Q: What surface does the binder cover? The target is a biotin/lipoyl-containing protein from Intrasporangium, possibly just one domain, and the binder is a 75-residue minibinder.

Target: MPRETLRRTPTARRLPAHVSGGAGAAGASRAADSTDRRVTAPFAGIVVPVVRVGDDVTPGQVVATIEAIKMEAAIMSPWAGTVARLVVAAHQPVEGGDVIAELR

Starting binder: SSLSEEEKREIARLIVEIRKNNPGLLRFIRRVAFRYVEENPVEPDEADVILQHGNVEIRMPAAIIRAMYEEFKSQ

A model of the two together, with the target as the first chain:
């Protein structure tokens, strides 16, 4: 598995929470019946899912990594739910906006 | 500066490659780098930081983020 060589120390400092809806943990009651529970790629890269169909996930849980130009990012689930479908295979090239996973 | 001249040149080459090949990634990195520096104007540490926008996060050394920010500003 490739690792970005830019990492130098084990100590990490987290920035404040992102600006898009911190309460976007869509409880099952709000988004349970919607196809809008799609996890998409943020930009072009090579995606590796780290969950399987049938897995339960929580908000903030990493569901895939994406590598672009020797940089690796984590793609997290915005919602609690169960992985209903994986749209991508391991090490699949994607474009920004491509669906990676669907949750129910 | 904590980065060597060789390291600074590597960052410049990386940004050139990102600008050419992956404009979505360029926008993401620029956004998180500017936010980080504006919220942390004095950052002498070499610790890794976790940068997040939306449901996407990346971990990288603060020195690298600041060097990328300076490269973006110089252009």
């Amino acid at each position: 598995m490739p690792r970005e060589t830019l990492r130098r120390t084990p100590t990490a400092r987290r920035l404040p929470a992102h600006v898009s809806g911190g309460a976007g943990a869509a409880g099952a009651s709000r988004a349970a019946d919607s196809t809008d529970r799609r996890v998409t790629a943020p930009f072009a890269g090579i995606v590796v899912p780290v969950v399987r169909v049938g897995d339960d996930v929580t908000p903030g849980q990493v569901v895939a990594t994406i590598e672009a130009i020797k940089m690796e990012a984590a793609i997290m689930s915005p919602w609690a739910g169960t992985v209903a479908r994986l749209v991508v295979a391991a090490h699949q090239p994607v474009e920004g906006g491509d669906v990676i996973a669907e949750l129910r | 500066s904590s980065l060597s001249e060789e390291e600074k040149r590597e960052i410049a080459r990386l940004i050139v490659e990102i600008r050419k090949n992956n404009p979505g990634l360029l926008r993401f990195i620029r956004r998180v780098a500017f936010r980080y520096v504006e919220e942390n104007p004095v950052e002498p540490d070499e610790a890794d930081v976790i940068l997040q926008h939306g449901n996407v996060e990346i971990r990288m050394p603060a020195a690298i983020i600041r060097a990328m920010y300076e490269e973006f500003k110089s252009q």

A: It covers a largely hydrophobic patch formed by target P42, F43, A44, I69 and M71, along with a strand running through A74 and M76. Binder helices lie on the patch, and a binder strand pairs with the target's through backbone hydrogen bonds. Every structure and binding effect here is computed, not measured.

Q: Each trial alters the incumbent, the best binder so far. What does I58V do? The binder's I58, in its second strand, rests against target M71 and A73.

A: It is predicted to be harmless. Valine, one carbon smaller, keeps M71 and loses A73, which suggests the latter contact is dispensable here. With no gain, the incumbent stays.

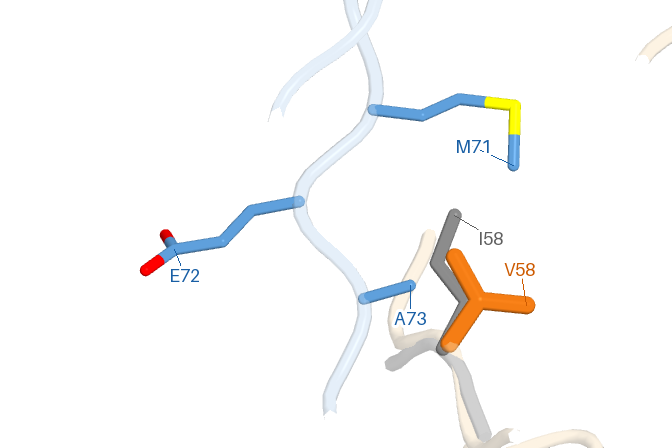
I58V beside target M71, E72 and A73, with the old side chain gray, the new one orange and target residues blue. Here and below, any dashes link polar atoms that lie close in one sampled model; some don't hold up in repeat predictions, and the text doesn't count them.

Q: And I64L, in the third helix, where isoleucine has no regular contact with the target?

A: It scores level with the incumbent and is not kept. Leucine reaches target M71, as does binder I18, but the binder shifts and gives up packing on target I69 and M76. Gains and losses may cancel.

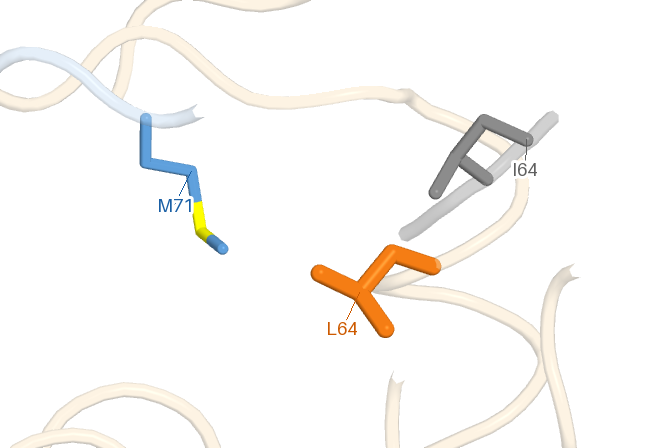
I64L near target M71, with the old binder overlaid on the new pose.

Q: What about E17V, Q52L and R59W? E17 in the first helix lies against target I69, Q52 in the first strand against target M76, and R59 has no stable partner.

A: This is expected to be a weaker binder. Tryptophan finds target T9, P10 and R13, but V17 and L52 only graze the old partners, and binder L14 leaves I69. The new packing apparently fails to repay those losses.

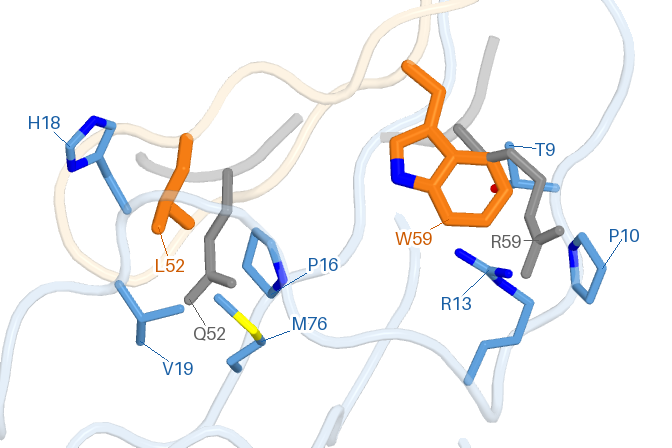
R59W and Q52L among target T9, P10, R13, V19 and M76.

Q: How does A47T fare, at a loop alanine with no lasting target contact?

A: The prediction is essentially unchanged, so the incumbent stands. Threonine finds no partner either, while binder I18 takes over from M60 on target M71.

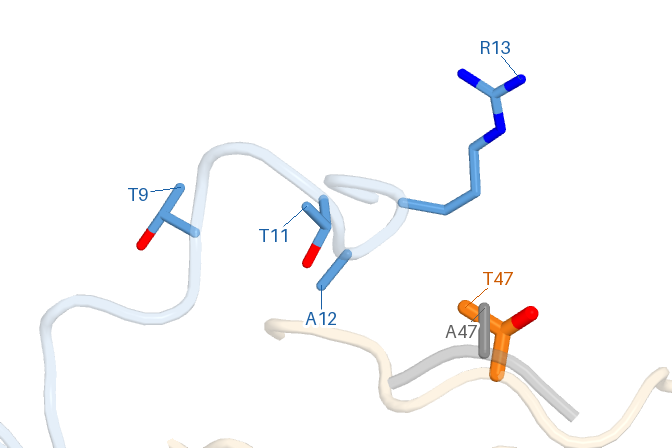
A47T near target T9, T11, A12 and R13.

Q: Take L25H, E43K and E46Q. L25, in the second helix, sits on target F43; the two loop glutamates hold nothing on the target.

A: The variant is much less likely to bind, by the model. H25 only brushes target P42, the first helix moves along target I69, and binder N22 loses its hydrogen bond to target A44. Polar histidine may suit this greasy patch poorly, though the accompanying charge changes could also matter.

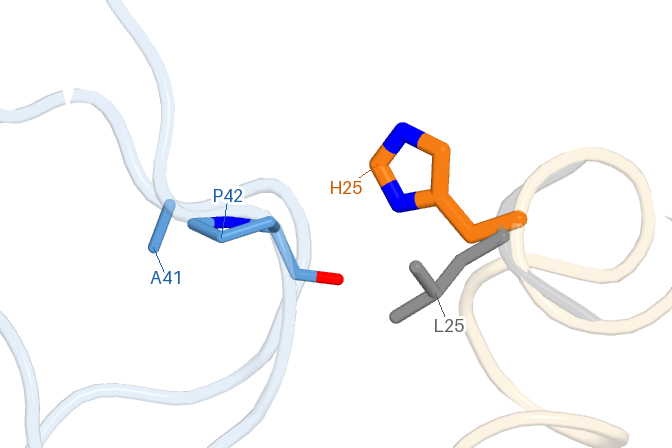
L25H near target A41 and P42, with the old binder overlaid on the new pose.

Q: What of L14F, I29L and P61M? L14 in the first helix meets target I69, I29 in the second meets target M71, and P61 has no regular partner.

A: They are predicted to be very harmful together. No reliable bound arrangement emerges, so there are no new contacts to interpret. A bulky ring might crowd the interface, or losing proline might loosen the fold.

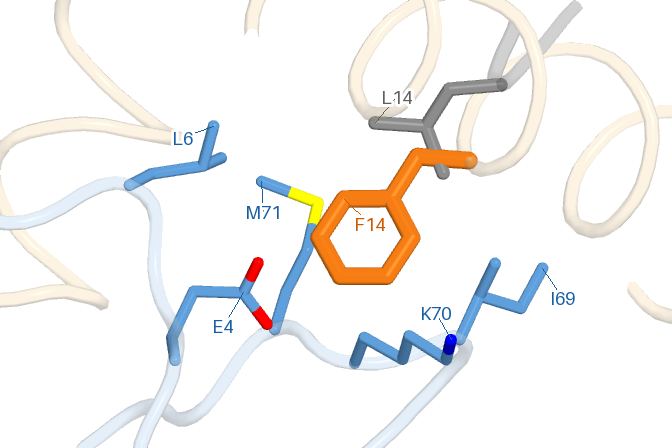
L14F near target I69, K70 and M71, with the variant overlaid on the earlier pose.

Q: And L3Y, Y36M and H53D? Of these, only Y36 in the second helix reaches the target, grazing R13.

A: The combination scores below the incumbent. None of the new side chains engages the target, yet the binder shifts and loses packing on target I69 and M76. The damage seems indirect and cannot be assigned to one replacement.

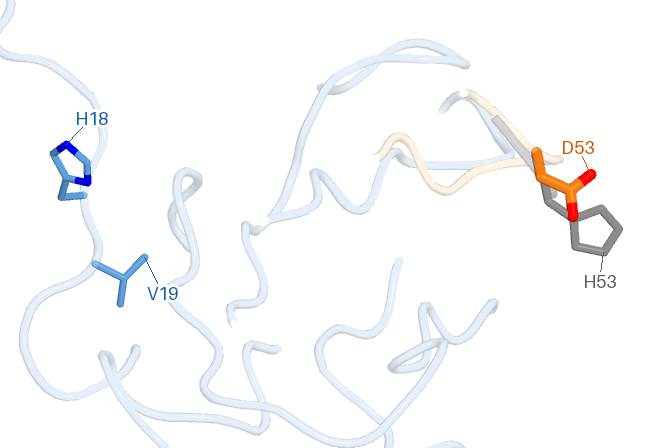
H53D near target H18 and V19.

Q: What does I50T do? I50, in the first strand, lightly touches target A12 and R13.

A: It is predicted to be helpful, and this variant becomes the incumbent. The smaller, more polar threonine makes no lasting target contact, the binder repositions, and its M60 leaves target M71. The contacts do not explain the gain.

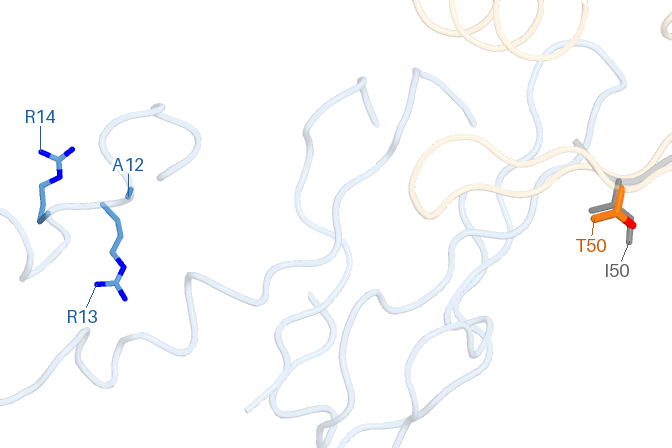
I50T near target A12, R13 and R14.

Q: How about I15L, N21S and V32S, all in helices? N21 skims target I69, while I15 and V32 have no stable partner on the target.

A: The variant is predicted to bind far more weakly. S21 still skims I69, and binder I58 trades target M71 for A73. So modest a change at the interface suggests the trouble may lie within the binder.

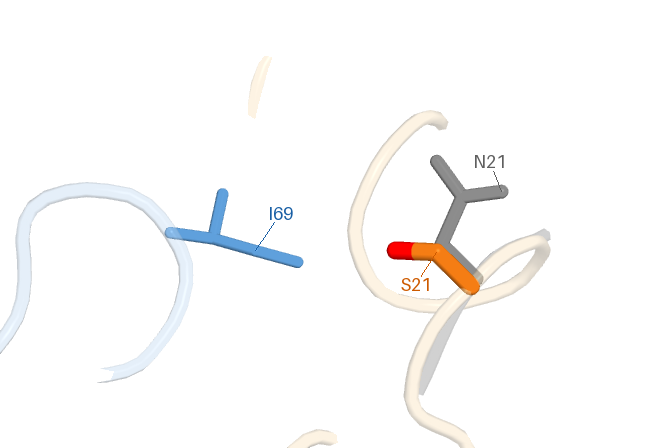
N21S near target I69, with the old binder overlaid on the new pose.

Q: Consider L14R, I15L and Y36F. In the incumbent, L14 only grazes target I69, and the other two lack regular contacts.

A: This scores far below the incumbent. R14 hydrogen-bonds to the backbone of I69, L15 and F36 find no partner, and binder L25 loses target A68. One hydrogen bond may not pay for placing a charge against a hydrophobic surface, although arginine is not isolated here.

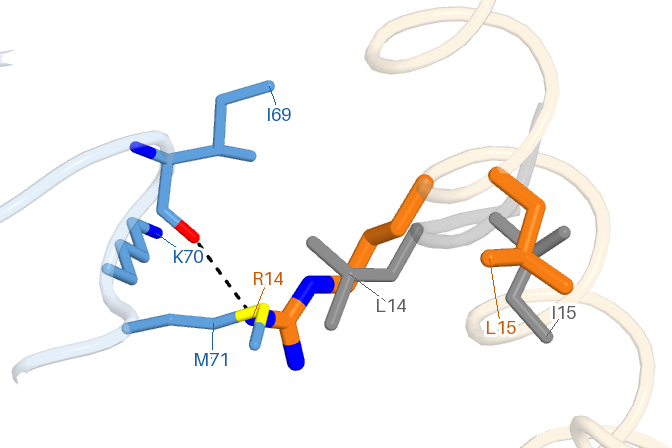
L14R and I15L near target I69, K70 and M71.

Q: What happens with V32S alone, given that this second-helix valine does not engage the target?

A: It is predicted to be very harmful. Serine makes no contact either, but the pose moves, binder I58 loses target M71, and binder N55 gains packing on target M76. Valine may support the binder's own packing in this particular sequence.

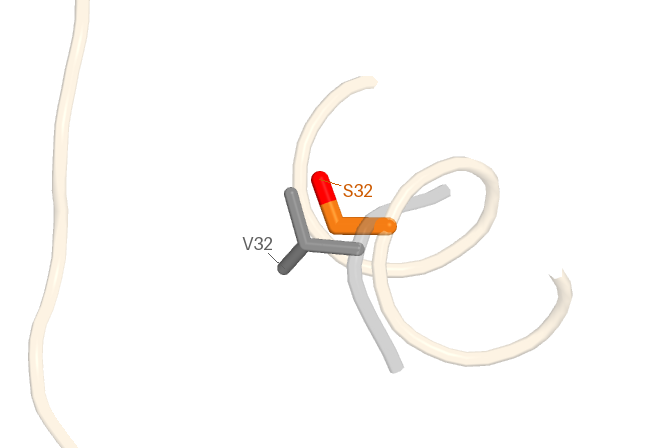
V32S, with no target residue close enough to be drawn.

Q: And E5I, early in the first helix, where glutamate has no target partner?

A: It is predicted to be harmless, but is not adopted. Isoleucine also stays clear of the target. Binder M60 regains target M71 while binder L25 loses target A68, perhaps an even exchange.

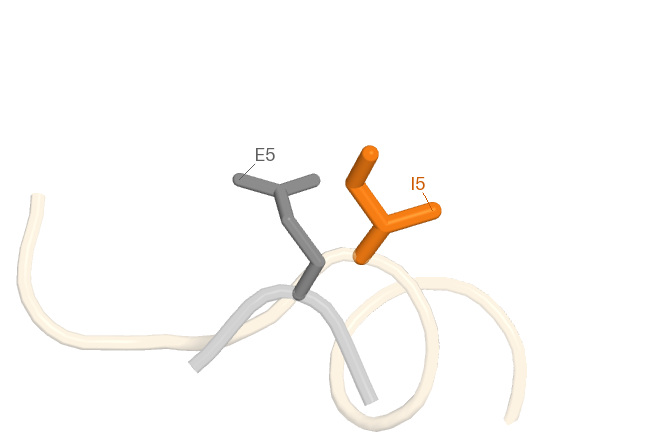
E5I, with no target residue near enough to appear.

Q: What about Q52I? The glutamine lies against target M76.

A: The variant is less likely to bind, by the model. Isoleucine hardly reaches M76, and the binder shifts. Leucine also made poor contact here, so glutamine's longer, flexible side chain may fit better than a branched hydrophobic one.

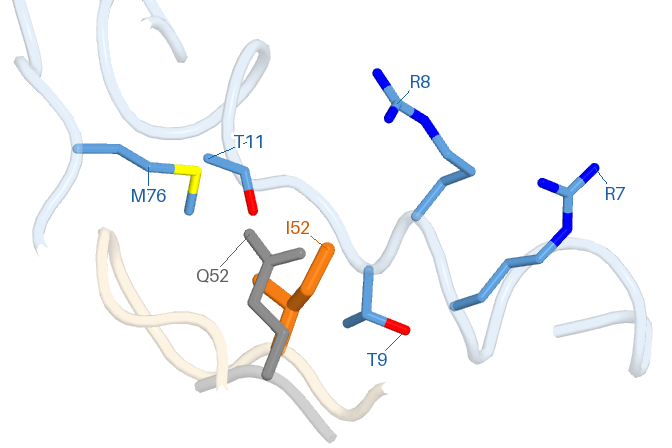
Q52I near target R8, T9 and M76, with the old binder overlaid on the new pose.

Q: How do L14R, E43V and I58V fare? L14 brushes target I69, E43 has no partner, and I58 now rests on target M71 and E72.

A: Together they are expected to give a much weaker binder. R14 lies against I69, V43 finds nothing, and V58 contacts target M71 and A73. I58V was harmless in the starting design and both L14R variants score poorly, so arginine is the leading suspect, though unproven.

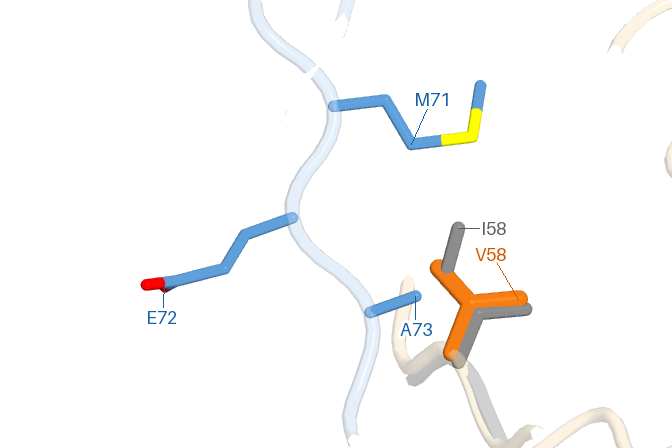
I58V beside target M71, E72 and A73.

Q: Take L25I, V32S and E57I. L25 sits on target F43 and A68, and V32 has no target contact. E57, in the second strand, pairs with the backbone of target A74 and leans on M76.

A: This variant is predicted to bind more tightly and becomes the incumbent. I57 keeps both interactions, plausibly because isoleucine suits a strand and a methionine neighbour. I25 only grazes target P42, and S32 still has no partner.

The binder shifts, losing some earlier contacts with target F43, A44 and I69. In exchange, binder E7 and E10 settle on I69, and E7 forms a salt bridge with target K70. No single replacement can take the credit, but the predicted cost of V32S evidently depends on its context.

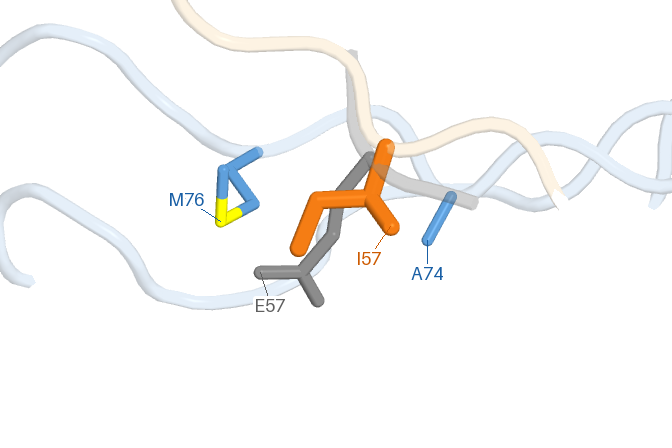
E57I beside target A74 and M76.

Q: What of E7Q, N55L and I64M? E7 has those I69 and K70 contacts. Loop residue N55 hydrogen-bonds to the backbone of target M76 and nestles against M76 and P78, while I64 now rests on target K70 and M71.

A: They score below the incumbent. Neutral Q7 loses the salt bridge, and L55 keeps the packing and backbone pairing but lacks asparagine's side-chain hydrogen bond. M64 adds target I69, which apparently does not offset the lost polar interactions.

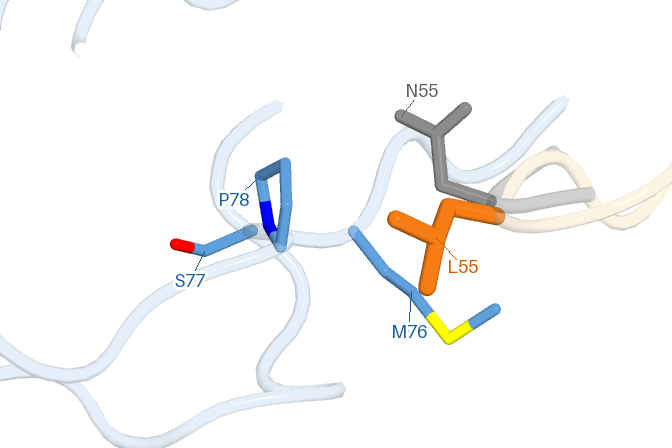
N55L near target M76, S77 and P78, with the old binder overlaid on the new pose.

Q: And I25L, Y36F and V42G? I25 just touches target P42, while Y36 and loop residue V42 have no regular contact.

A: The variant is expected to be a stronger binder, and all three replacements are carried forward. As the pose adjusts, L25 sits firmly on P42 and F36 reaches target L6; G42 has no partner. Better hydrophobic packing is a plausible cause, though the individual contributions are unknown.

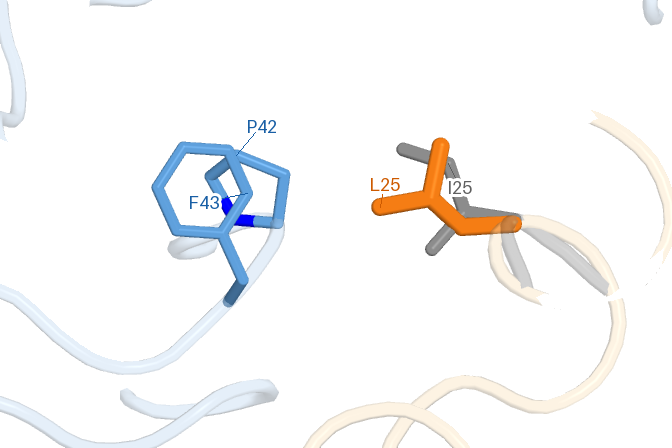
I25L near target P42 and F43, with the old binder overlaid on the new pose.

Q: What about E7Y, G24H and N55Y? E7 holds target I69 and K70, N55 holds target M76 and P78, and G24 in the second helix has no partner.

A: This is far less likely to bind, by the model, and yields no dependable complex. Tyrosines cannot form E7's salt bridge and may fit poorly in place of N55, but that is inference, and H24 could contribute.

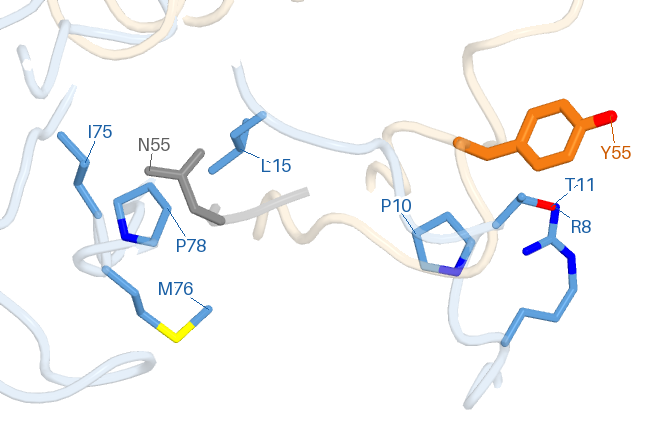
N55Y near target I75, M76 and P78, with the variant overlaid on the earlier pose.

Q: Which design is best overall?

A: The incumbent carrying V32S, Y36F, V42G, I50T and E57I, with position 25 back to leucine. It scores far above the start, and its interface is predicted with confidence.

Final binder: SSLSEEEKREIARLIVEIRKNNPGLLRFIRRSAFRFVEENPGEPDEADVTLQHGNVIIRMPAAIIRAMYEEFKSQ

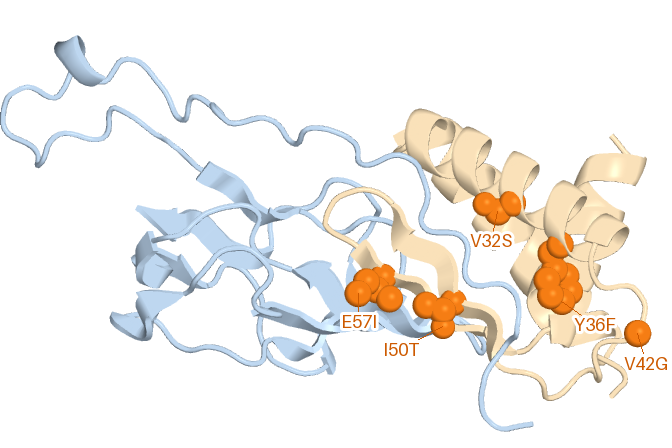
The final complex, with the target pale blue, the binder pale orange and side chains that differ from the start as orange spheres.

Q: So what does this target want from a binder?

A: The predictions favor hydrophobic cover for its central patch. Binder L14, I18 and I58 meet target F43; L14, M60, I64 and M68 surround target M71; and L25 and V56 rest on target P42. Binder I11 covers target I69, and F36 reaches target L6.

They also favor a paired strand, with the backbones of binder N55, I57 and R59 bonded to target M76, A74 and E72. Polar side chains line the edges: an acid at binder position 7 for target K70, asparagine at 55 for the M76 backbone, and E17 for the backbones of target A44 and G96.

The predictions argue against branched hydrophobic residues at binder position 52 and, less directly because these came in combinations, against arginine or phenylalanine at 14, histidine at 25, and giving up E7 or N55. Positions without target contacts also need care, since serine at 32 is predicted to be costly in one setting yet belongs to the best design.